The target is a DUF86 domain-containing protein from unclassified Devosia.

Target sequence: MIDERLAVYLDVMKDASAHAMAFVEGLSKDEFLRDEKTKAAVAMCFIRIGEGTARIEQRLPDFIAGHPDWPWNEIRAMRNRSAHDYEQLNFDTIWVTLHTSVPRLYALIDALGPLDPRDHSGS

Starting nanobody, numbered sequentially along the chain: QVQLQESGGGLVEAGGSLRLSCLGSGLIPNLLDMGWFRQAPGKEREFVASINAIWGTTNYADSVKGRFTISRDNAKNTVYLQMSSLKPEDTAVYYCAGLDHLNRYVWGQGTQVTVSS

Co-folded model of the target and the binder:
Amino acid sequence: MIDERLAVYLDVMKDASAHAMAFVEGLSKDEFLRDEKTKAAVAMCFIRIGEGTARIEQRLPDFIAGHPDWPWNEIRAMRNRSAHDYEQLNFDTIWVTLHTSVPRLYALIDALGPLDPRDHSGS
Amino acid sequence: QVQLQESGGGLVEAGGSLRLSCLGSGLIPNLLDMGWFRQAPGKEREFVASINAIWGTTNYADSVKGRFTISRDNAKNTVYLQMSSLKPEDTAVYYCAGLDHLNRYVWGQGTQVTVSS
């Protein structure tokens, strides 16, 4: 049985992951590091992924426990818990994460199939 | 693979200071979360401080708040632990640890800190 909140949280995370990958498509690392607009857009995507993760952890911990093969430590590390200082961001590490953890997260969510609650109700 | 190398340990008198360094190296040296743990003889390894590699958010064990400061140098893939007002109870092997991009924690070999009375 799919919780409607879970479907919303995962869909936001999937969408943010897709946007982050699209924003850097065709860029080299050096081009990314010099592109302040793209860096800001990617940072916002990371914030959205992290907020979805936080809500799943708080409200739906059984999903996390049911998916121990997901890279939850990496996903949590993308979460901004209390930072207000944009200049503290490490865009070298964000670049690596965009090409490793983000595509993997997208693929994991996509592999769940349709997140429509009607497709999973009554299980 | 990432390798972590600690340095800066040694013998110091109570009330003194030390700065530990942890260098990340290897194929993908960028780690997501980095931090320091310590283990005194006969005791469990305990958390000391951490820094998130993306956001720079820090966290400290209550026993070291106000005395220890974790920081990073992104260009060098290095994390530092500035230890001040050291006490004999801070005596331990200090380990650097970090989260890689394969959802695994990587550990250094440790560096000894000894605080004499």

All structures and changes in binding described here are computational predictions, not measurements.

## Round 1: CDR2 and CDR3 together

The starting nanobody is the template for Ile54Phe/Trp55Ser/Leu99His/Leu102Lys. In CDR2, Ile54 and Trp55 cover a largely hydrophobic target patch that includes Phe46, Ile47, Met78, Leu89 and Ile94. In CDR3, Leu99 rests on target Asn73 and Leu102 grazes target Glu74.

Predicted binding is greatly reduced, and the variant has no reliable placement on the target. Disruption of the hydrophobic contact is a plausible cause, although the four effects cannot be separated. The template is kept.

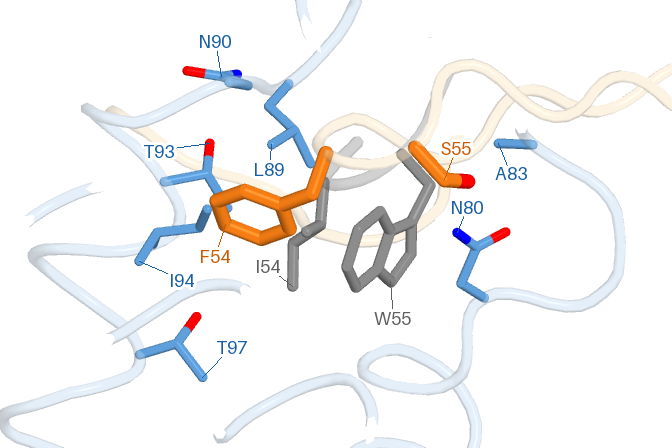
Ile54Phe/Trp55Ser is overlaid on the template pose near target Leu89, Asn90 and Ile94, with old side chains gray, new ones orange and target residues blue. Each close-up shows one of several predicted models, with close polar atoms joined by dashes; the text counts only contacts that most of the models share.

## Round 2: Four positions in CDR3

His101Phe/Leu102Asn/Asn103Gly/Tyr105Arg rewrites much of CDR3. His101 hydrogen-bonds to target Thr97, and Asn103 to target Asn73 and Glu74. Leu102 lies at the edge of target Glu74, while Tyr105 leans on target Asn73.

The set is predicted to diminish binding and is not adopted. Its contacts are uncertain, but phenylalanine and glycine cannot supply side-chain hydrogen bonds, which may leave the loop less well anchored.

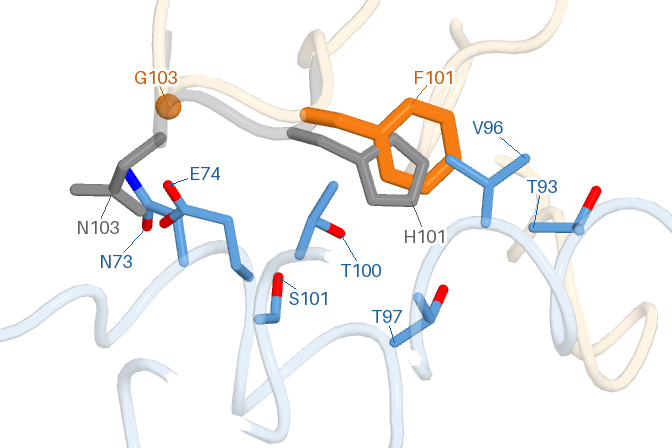
His101Phe/Asn103Gly is shown with target Asn73, Glu74, Thr97 and Thr100.

## Round 3: Position 57

Thr57Ala alters a CDR2 residue that only brushes target Asn80, Ser82 and Ala83.

This replacement is predicted to diminish binding sharply, so threonine stays. No dependable bound structure emerges, and the light original contacts do not explain so large an effect. Alanine lacks both the hydroxyl and the methyl group of threonine, and the hydroxyl may matter beside this polar target loop.

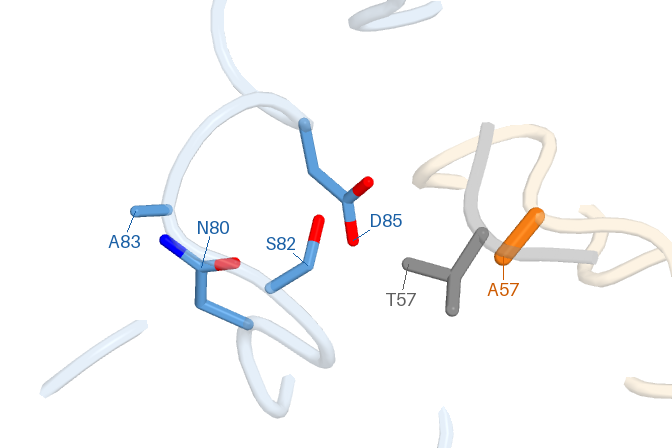
Thr57Ala appears beside target Asn80, Ser82, Ala83 and Asp85.

## Round 4: Position 55

Trp55Ile exchanges an aromatic CDR2 side chain for a branched aliphatic one. The tryptophan contacts target Phe46, Ile47, Met78, Arg79, Asn80 and Leu89, and hydrogen-bonds to the Met78 backbone.

Predicted binding is strongly reduced, and the template stands. The new contacts cannot be assigned. Although hydrophobic, isoleucine probably cannot span the surface covered by the indole ring, and its side chain has no hydrogen-bond donor.

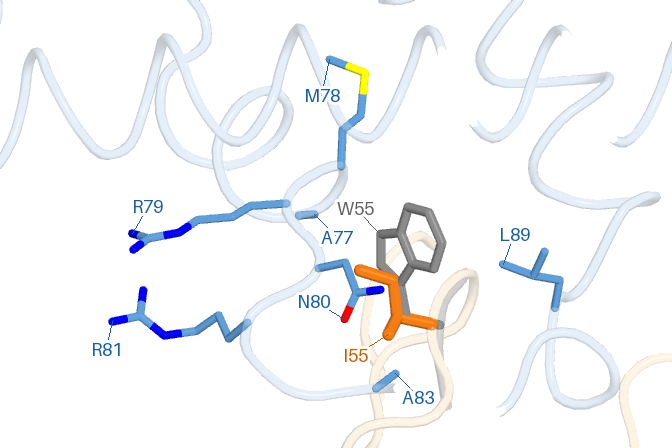
Trp55Ile is laid onto the template pose among target Met78, Arg79, Asn80 and Leu89.

## Round 5: Position 53 with CDR3

The replacements are Ala53Tyr/Leu99Thr/Leu102His/Asn103Tyr. The backbone of Ala53 in CDR2 hydrogen-bonds to target Asn90. The three CDR3 residues face the target's Pro71 to Glu74 segment, where Asn103 forms hydrogen bonds.

Together they are predicted to diminish binding severely, and none is retained. The binding geometry is unresolved. Bulky tyrosines may crowd places where the chains approach closely, but no single replacement can be blamed.

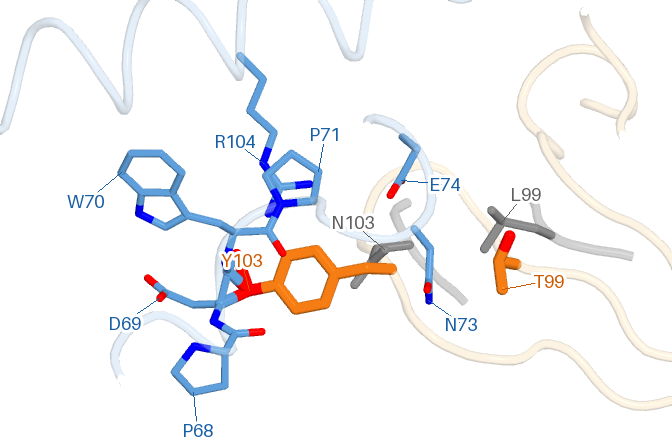
Leu99Thr/Asn103Tyr is drawn with target Pro71, Asn73 and Glu74.

## Round 6: Valine at position 54

Ile54Val shortens a CDR2 side chain by one carbon. Ile54 sits against target Phe46, Met78 and Ile94, and shares a backbone-to-backbone hydrogen bond with target Asn90.

A large reduction in predicted binding follows, and isoleucine is kept. The variant cannot be positioned with confidence. Valine preserves both branching and hydrophobicity, so the result suggests that this patch needs the full reach of isoleucine.

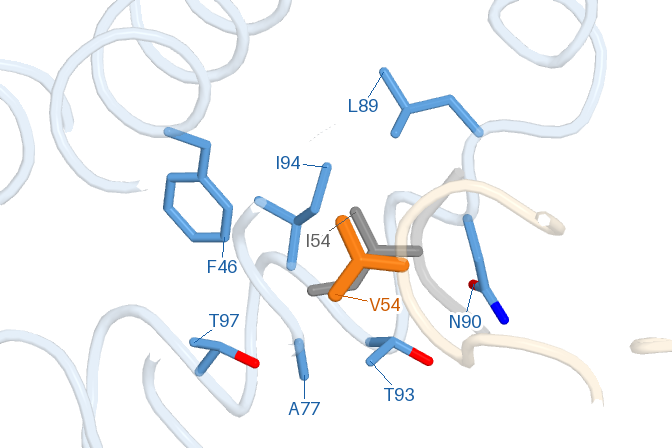
Ile54Val is shown near target Phe46, Asn90 and Ile94.

## Round 7: Phenylalanine at position 54

Ile54Phe puts a larger, aromatic side chain where isoleucine meets target Phe46, Met78 and Ile94.

Predicted binding is again greatly reduced, leaving the template as it is. No trustworthy contacts are available for the ring. With both a smaller and a larger hydrophobic residue disfavored, the site appears to select for shape as well as hydrophobicity.

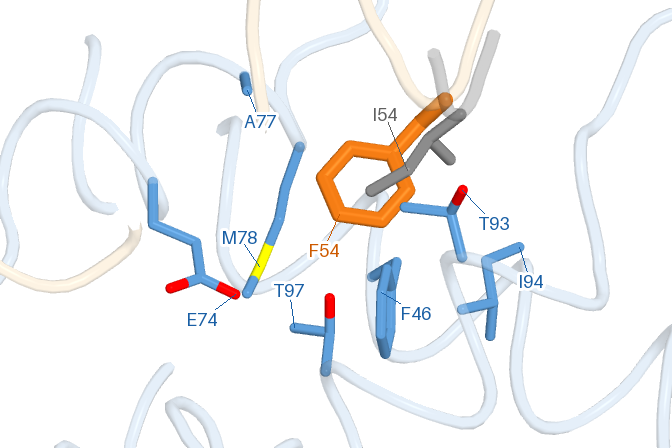
Ile54Phe appears with target Phe46, Met78 and Ile94.

## Round 8: Position 33 with CDR3

Asp33Glu/Leu99Lys/His101Leu/Asn103Asp spans CDR1 and CDR3. Asp33 has marginal contact with target Ala77, and Leu99 touches target Asn73. His101 and Asn103 provide hydrogen bonds around target Thr97 and Glu74, respectively.

The combination is predicted to diminish binding greatly and is dropped. Its arrangement on the target is uncertain. Aspartate at position 103 might be repelled by target Glu74, and leucine cannot reproduce the histidine's side-chain hydrogen bond, but neither effect is isolated.

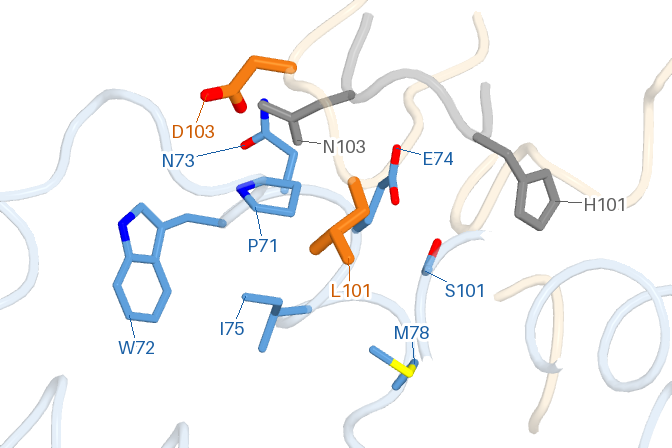
His101Leu/Asn103Asp is superimposed on the template pose near target Pro71, Asn73 and Glu74.

## Round 9: Glycine, serine and arginines

In Ala53Gly/Leu99Arg/Asn103Ser/Tyr105Arg, two side chains shrink and two become positively charged. Ala53 bonds through its backbone to target Asn90, while Leu99, Asn103 and Tyr105 all lie against target Asn73.

Predicted binding is reduced by a wide margin, so the template carries on. The new interface is undefined. Changing these neighbors of target Asn73 all at once may remove the surface that holds CDR3 in place, though their individual contributions are unknown.

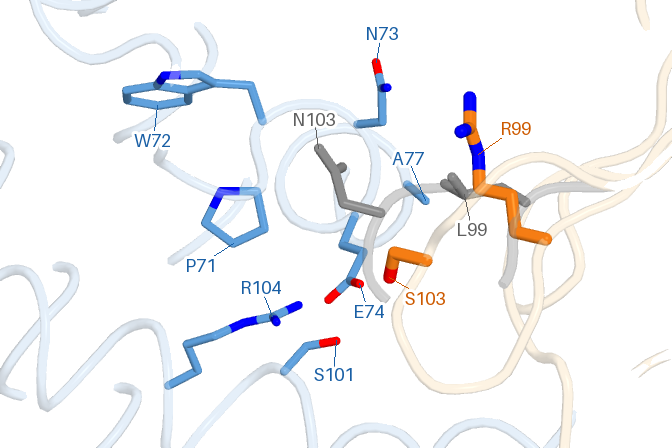
Leu99Arg/Asn103Ser is placed on the template pose beside target Pro71, Asn73 and Glu74.

## Round 10: All three loops

Asp33Tyr/Ile54Val/Thr57Ser/Leu99Lys alters every CDR. Asp33 skims target Ala77 and Thr57 skims the target loop around Ser82. Ile54 occupies the hydrophobic patch, and Leu99 meets target Asn73.

These replacements are predicted to diminish binding heavily and are set aside. No convincing complex is obtained. Ile54Val has a large effect alone in round 6 and could account for this result, which therefore says little about the other three.

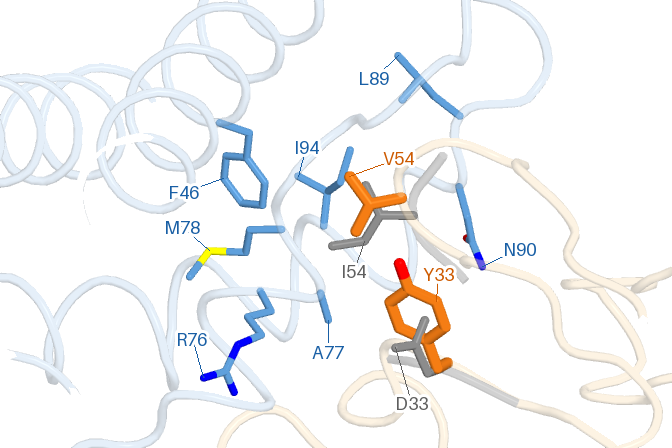
Asp33Tyr/Ile54Val is overlaid on the template pose with target Phe46, Ala77, Met78 and Ile94.

## Round 11: Position 101

His101Lys substitutes a flexible, charged chain for a ring in CDR3. The histidine lies along Val96, Thr97 and Thr100 of a target helix, hydrogen-bonding to Thr97 and, through its own backbone, to target Arg104.

Predicted binding is steeply reduced, and histidine remains. Where the lysine would sit is unclear. It probably matches neither the flat shape nor the hydrogen-bond geometry of the ring, and its charge may be unwelcome near target Arg104.

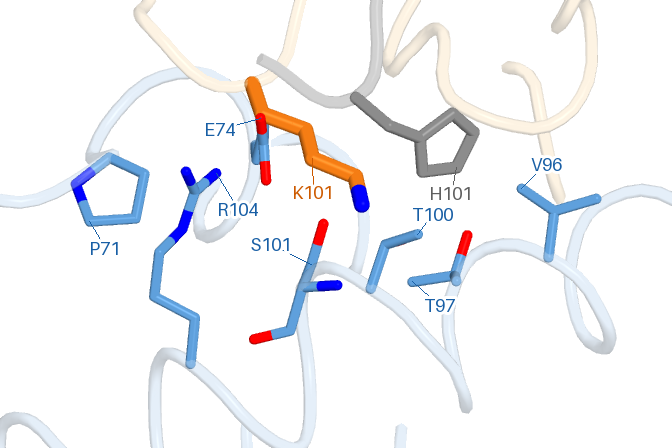
His101Lys is laid onto the template pose by target Val96, Thr97, Thr100 and Arg104.

## Round 12: The interface rim

Pro29Ser/Asp33Glu/Thr57Ser/Leu102Phe changes four peripheral residues. Pro29 in CDR1 has no consistent target contact, while Asp33, Thr57 and Leu102 lightly touch the target around Ala77, Ser82 and Glu74, respectively.

The set is predicted to boost binding and becomes the template. The Ser29 backbone hydrogen-bonds to target Thr93, whereas Glu33 makes no lasting contact. Ser57 grazes target Asn80, Arg81 and Asp85, and Phe102 grazes target Glu74 and Arg104. Elsewhere, binder Leu32 gains packing against target Thr97, and Trp55 loses its packing against target Met78 while keeping the hydrogen bond. Framework residues Arg72 and Asn74 lose their hydrogen bonds to target Gln88 and Asn90.

Removing proline may free CDR1 to reach the target, and Ser57 keeps the hydroxyl that alanine lacks in round 3. The gain nevertheless belongs to the set as a whole.

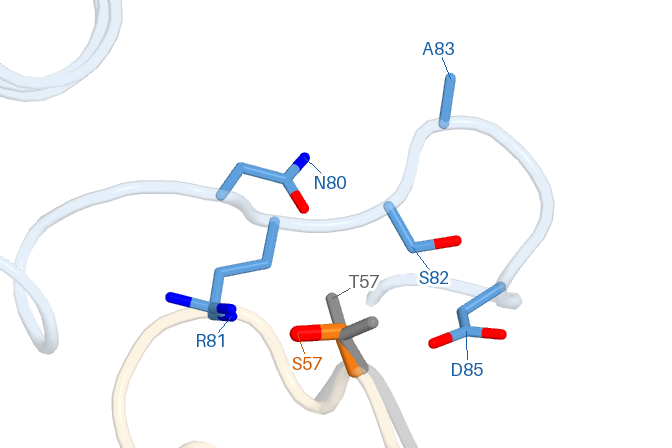
Thr57Ser is shown against target Asn80, Arg81, Ser82 and Asp85.

## Round 13: Leucine at position 55

Trp55Leu is made in the new template, where the tryptophan touches target Phe46, Ile47, Arg79, Asn80 and Leu89 and bonds to the backbone of target Met78.

Predicted binding is drastically reduced, so tryptophan is retained. The variant has no well-defined bound position. Leucine thus behaves like isoleucine, supporting the inference that this site needs the broad indole ring, its hydrogen bond, or both.

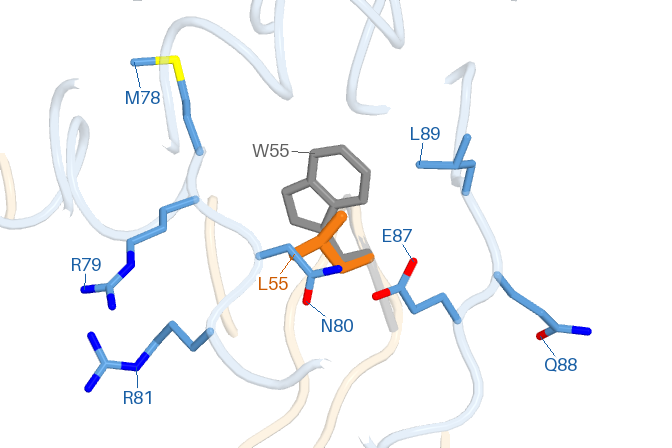
Trp55Leu is superimposed on the template pose near target Met78, Arg79, Asn80 and Leu89.

## Round 14: Position 58

Thr58Asn swaps one polar residue for another at a CDR2 position whose backbone hydrogen-bonds to target Asp85.

Predicted binding is essentially unchanged, and the template keeps threonine. Asn58 has no persistent contact with the target, which suggests that this outlying hydrogen bond contributes little.

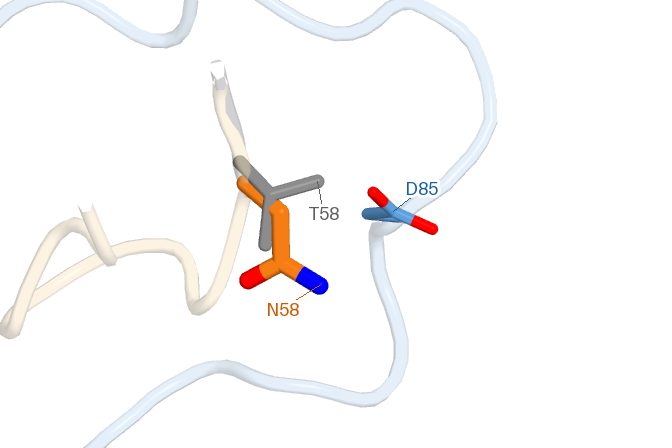
Thr58Asn is drawn with target Asp85.

## Round 15: Position 53 alone

Ala53Gly removes a methyl group from CDR2. In the current template, the alanine rests against target Thr93.

Predicted binding is improved, and the replacement is carried into the template. Gly53 forms a backbone hydrogen bond to target Thr93, while neighboring Ile54 stops packing against that residue. Glycine's small size and flexibility probably let the backbone adopt a suitable bonding geometry. Its presence in the disfavored round 9 variant shows how little a combined result can reveal about one replacement.

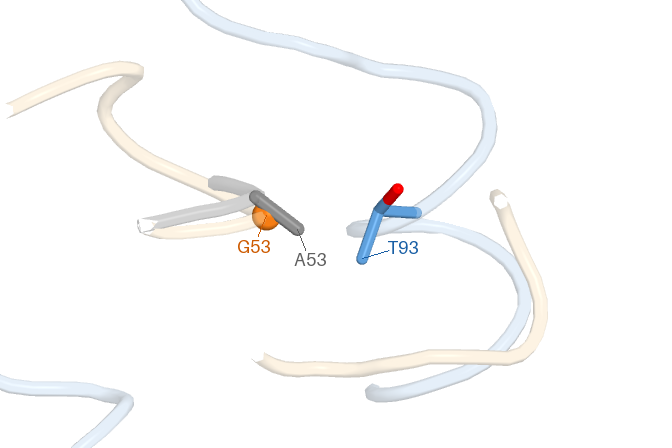
Ala53Gly appears next to target Thr93.

## Round 16: Position 52

Asn52Leu replaces a CDR2 amide with a hydrocarbon side chain of similar size. The asparagine hydrogen-bonds to the backbone of target Ala77.

Leucine is predicted to diminish binding greatly and is not kept. Its contacts cannot be established. It necessarily gives up the side-chain hydrogen bond, which may help align CDR2 with the hydrophobic patch.

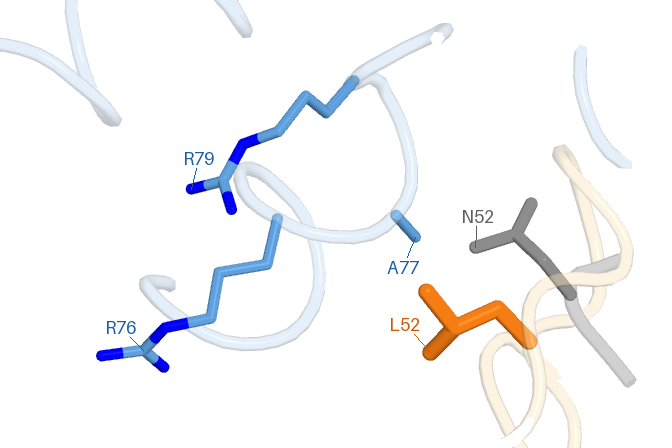
Asn52Leu is shown with target Arg76, Ala77 and Arg79.

## Round 17: Position 103

Asn103Ile changes a CDR3 residue that nestles against target Pro71 and Glu74 and hydrogen-bonds to the latter through its own backbone.

With isoleucine, predicted binding is much reduced, and the template is unaltered. No reliable interface is modelled. A nonpolar side chain that branches close to the backbone may distort the loop or suit this polar surface poorly.

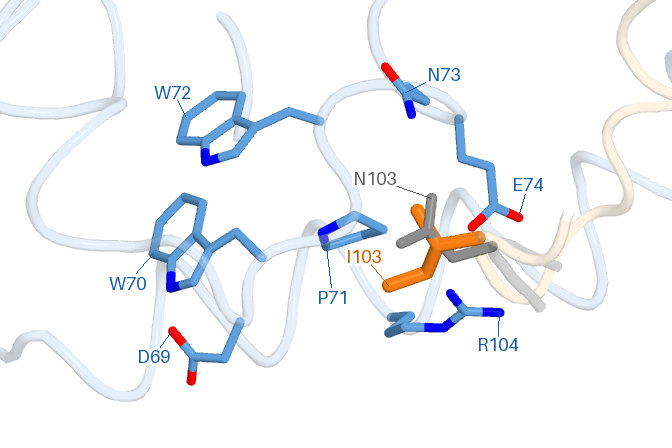
Asn103Ile is drawn beside target Pro71, Asn73 and Glu74.

## Round 18: Positions 29, 33, 57 and 105

Ser29Pro/Glu33Val/Ser57Ala/Tyr105Trp makes four positions less polar. Ser29 touches target Asp92 and bonds through its backbone to target Thr93, while Glu33 has no stable contact. Ser57 lies against target Ser82, and Tyr105 just reaches target Asn73.

The set is predicted to diminish binding strongly and is discarded. Its bound geometry is uncertain. Alanine at position 57 echoes round 3, and restoring proline may cost CDR1 its hydrogen bond, but this round separates neither effect.

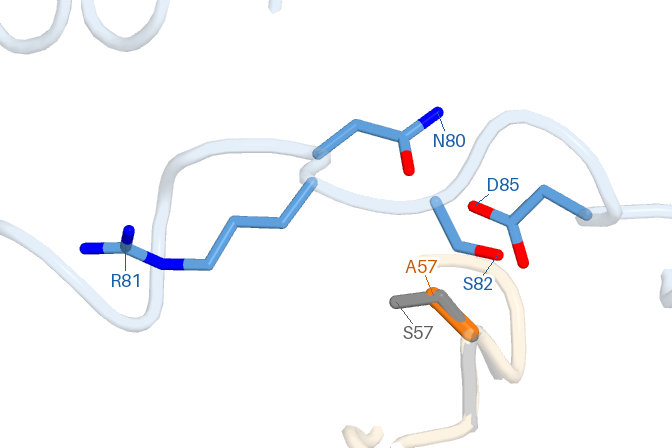
Ser57Ala is placed on the template pose near target Asn80, Ser82 and Asp85.

## The final design and the target's preferences

The best design is the round 15 template, which carries Pro29Ser/Asp33Glu/Ala53Gly/Thr57Ser/Leu102Phe. Its predicted binding is greatly improved over the start, and its interface is modelled with moderate confidence.

Final sequence: QVQLQESGGGLVEAGGSLRLSCLGSGLISNLLEMGWFRQAPGKEREFVASINGIWGSTNYADSVKGRFTISRDNAKNTVYLQMSSLKPEDTAVYYCAGLDHFNRYVWGQGTQVTVSS

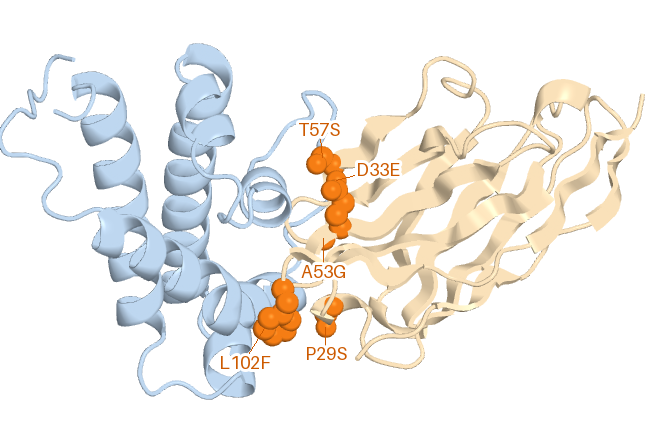
The final complex is shown with the target pale blue, the binder pale orange and side chains that differ from the start as orange spheres.

The predictions favor a closely fitted CDR2 core, with binder Ile54 against target Phe46, Met78 and Ile94, and binder Trp55 across target Phe46, Ile47 and Leu89. Around it they favor polar side chains on the binder: Asn52 bonding to the backbone of target Ala77, His101 along the target helix at Thr97, and Asn103 beside target Pro71 and Glu74. Every single replacement tried at these five positions greatly reduces predicted binding.

The predicted gains lie next to these anchors. Glycine at binder position 53 is favored on its own, while Ser29, Glu33, Ser57 and Phe102 are supported only as a group. Both Gly53 and Ser29 offer backbone hydrogen bonds to target Thr93, and position 57 appears to prefer a small side chain with a hydroxyl. The predictions argue against resizing Ile54, making Trp55 aliphatic, making Asn52 or Asn103 hydrophobic, and placing lysine at position 101 or alanine at position 57.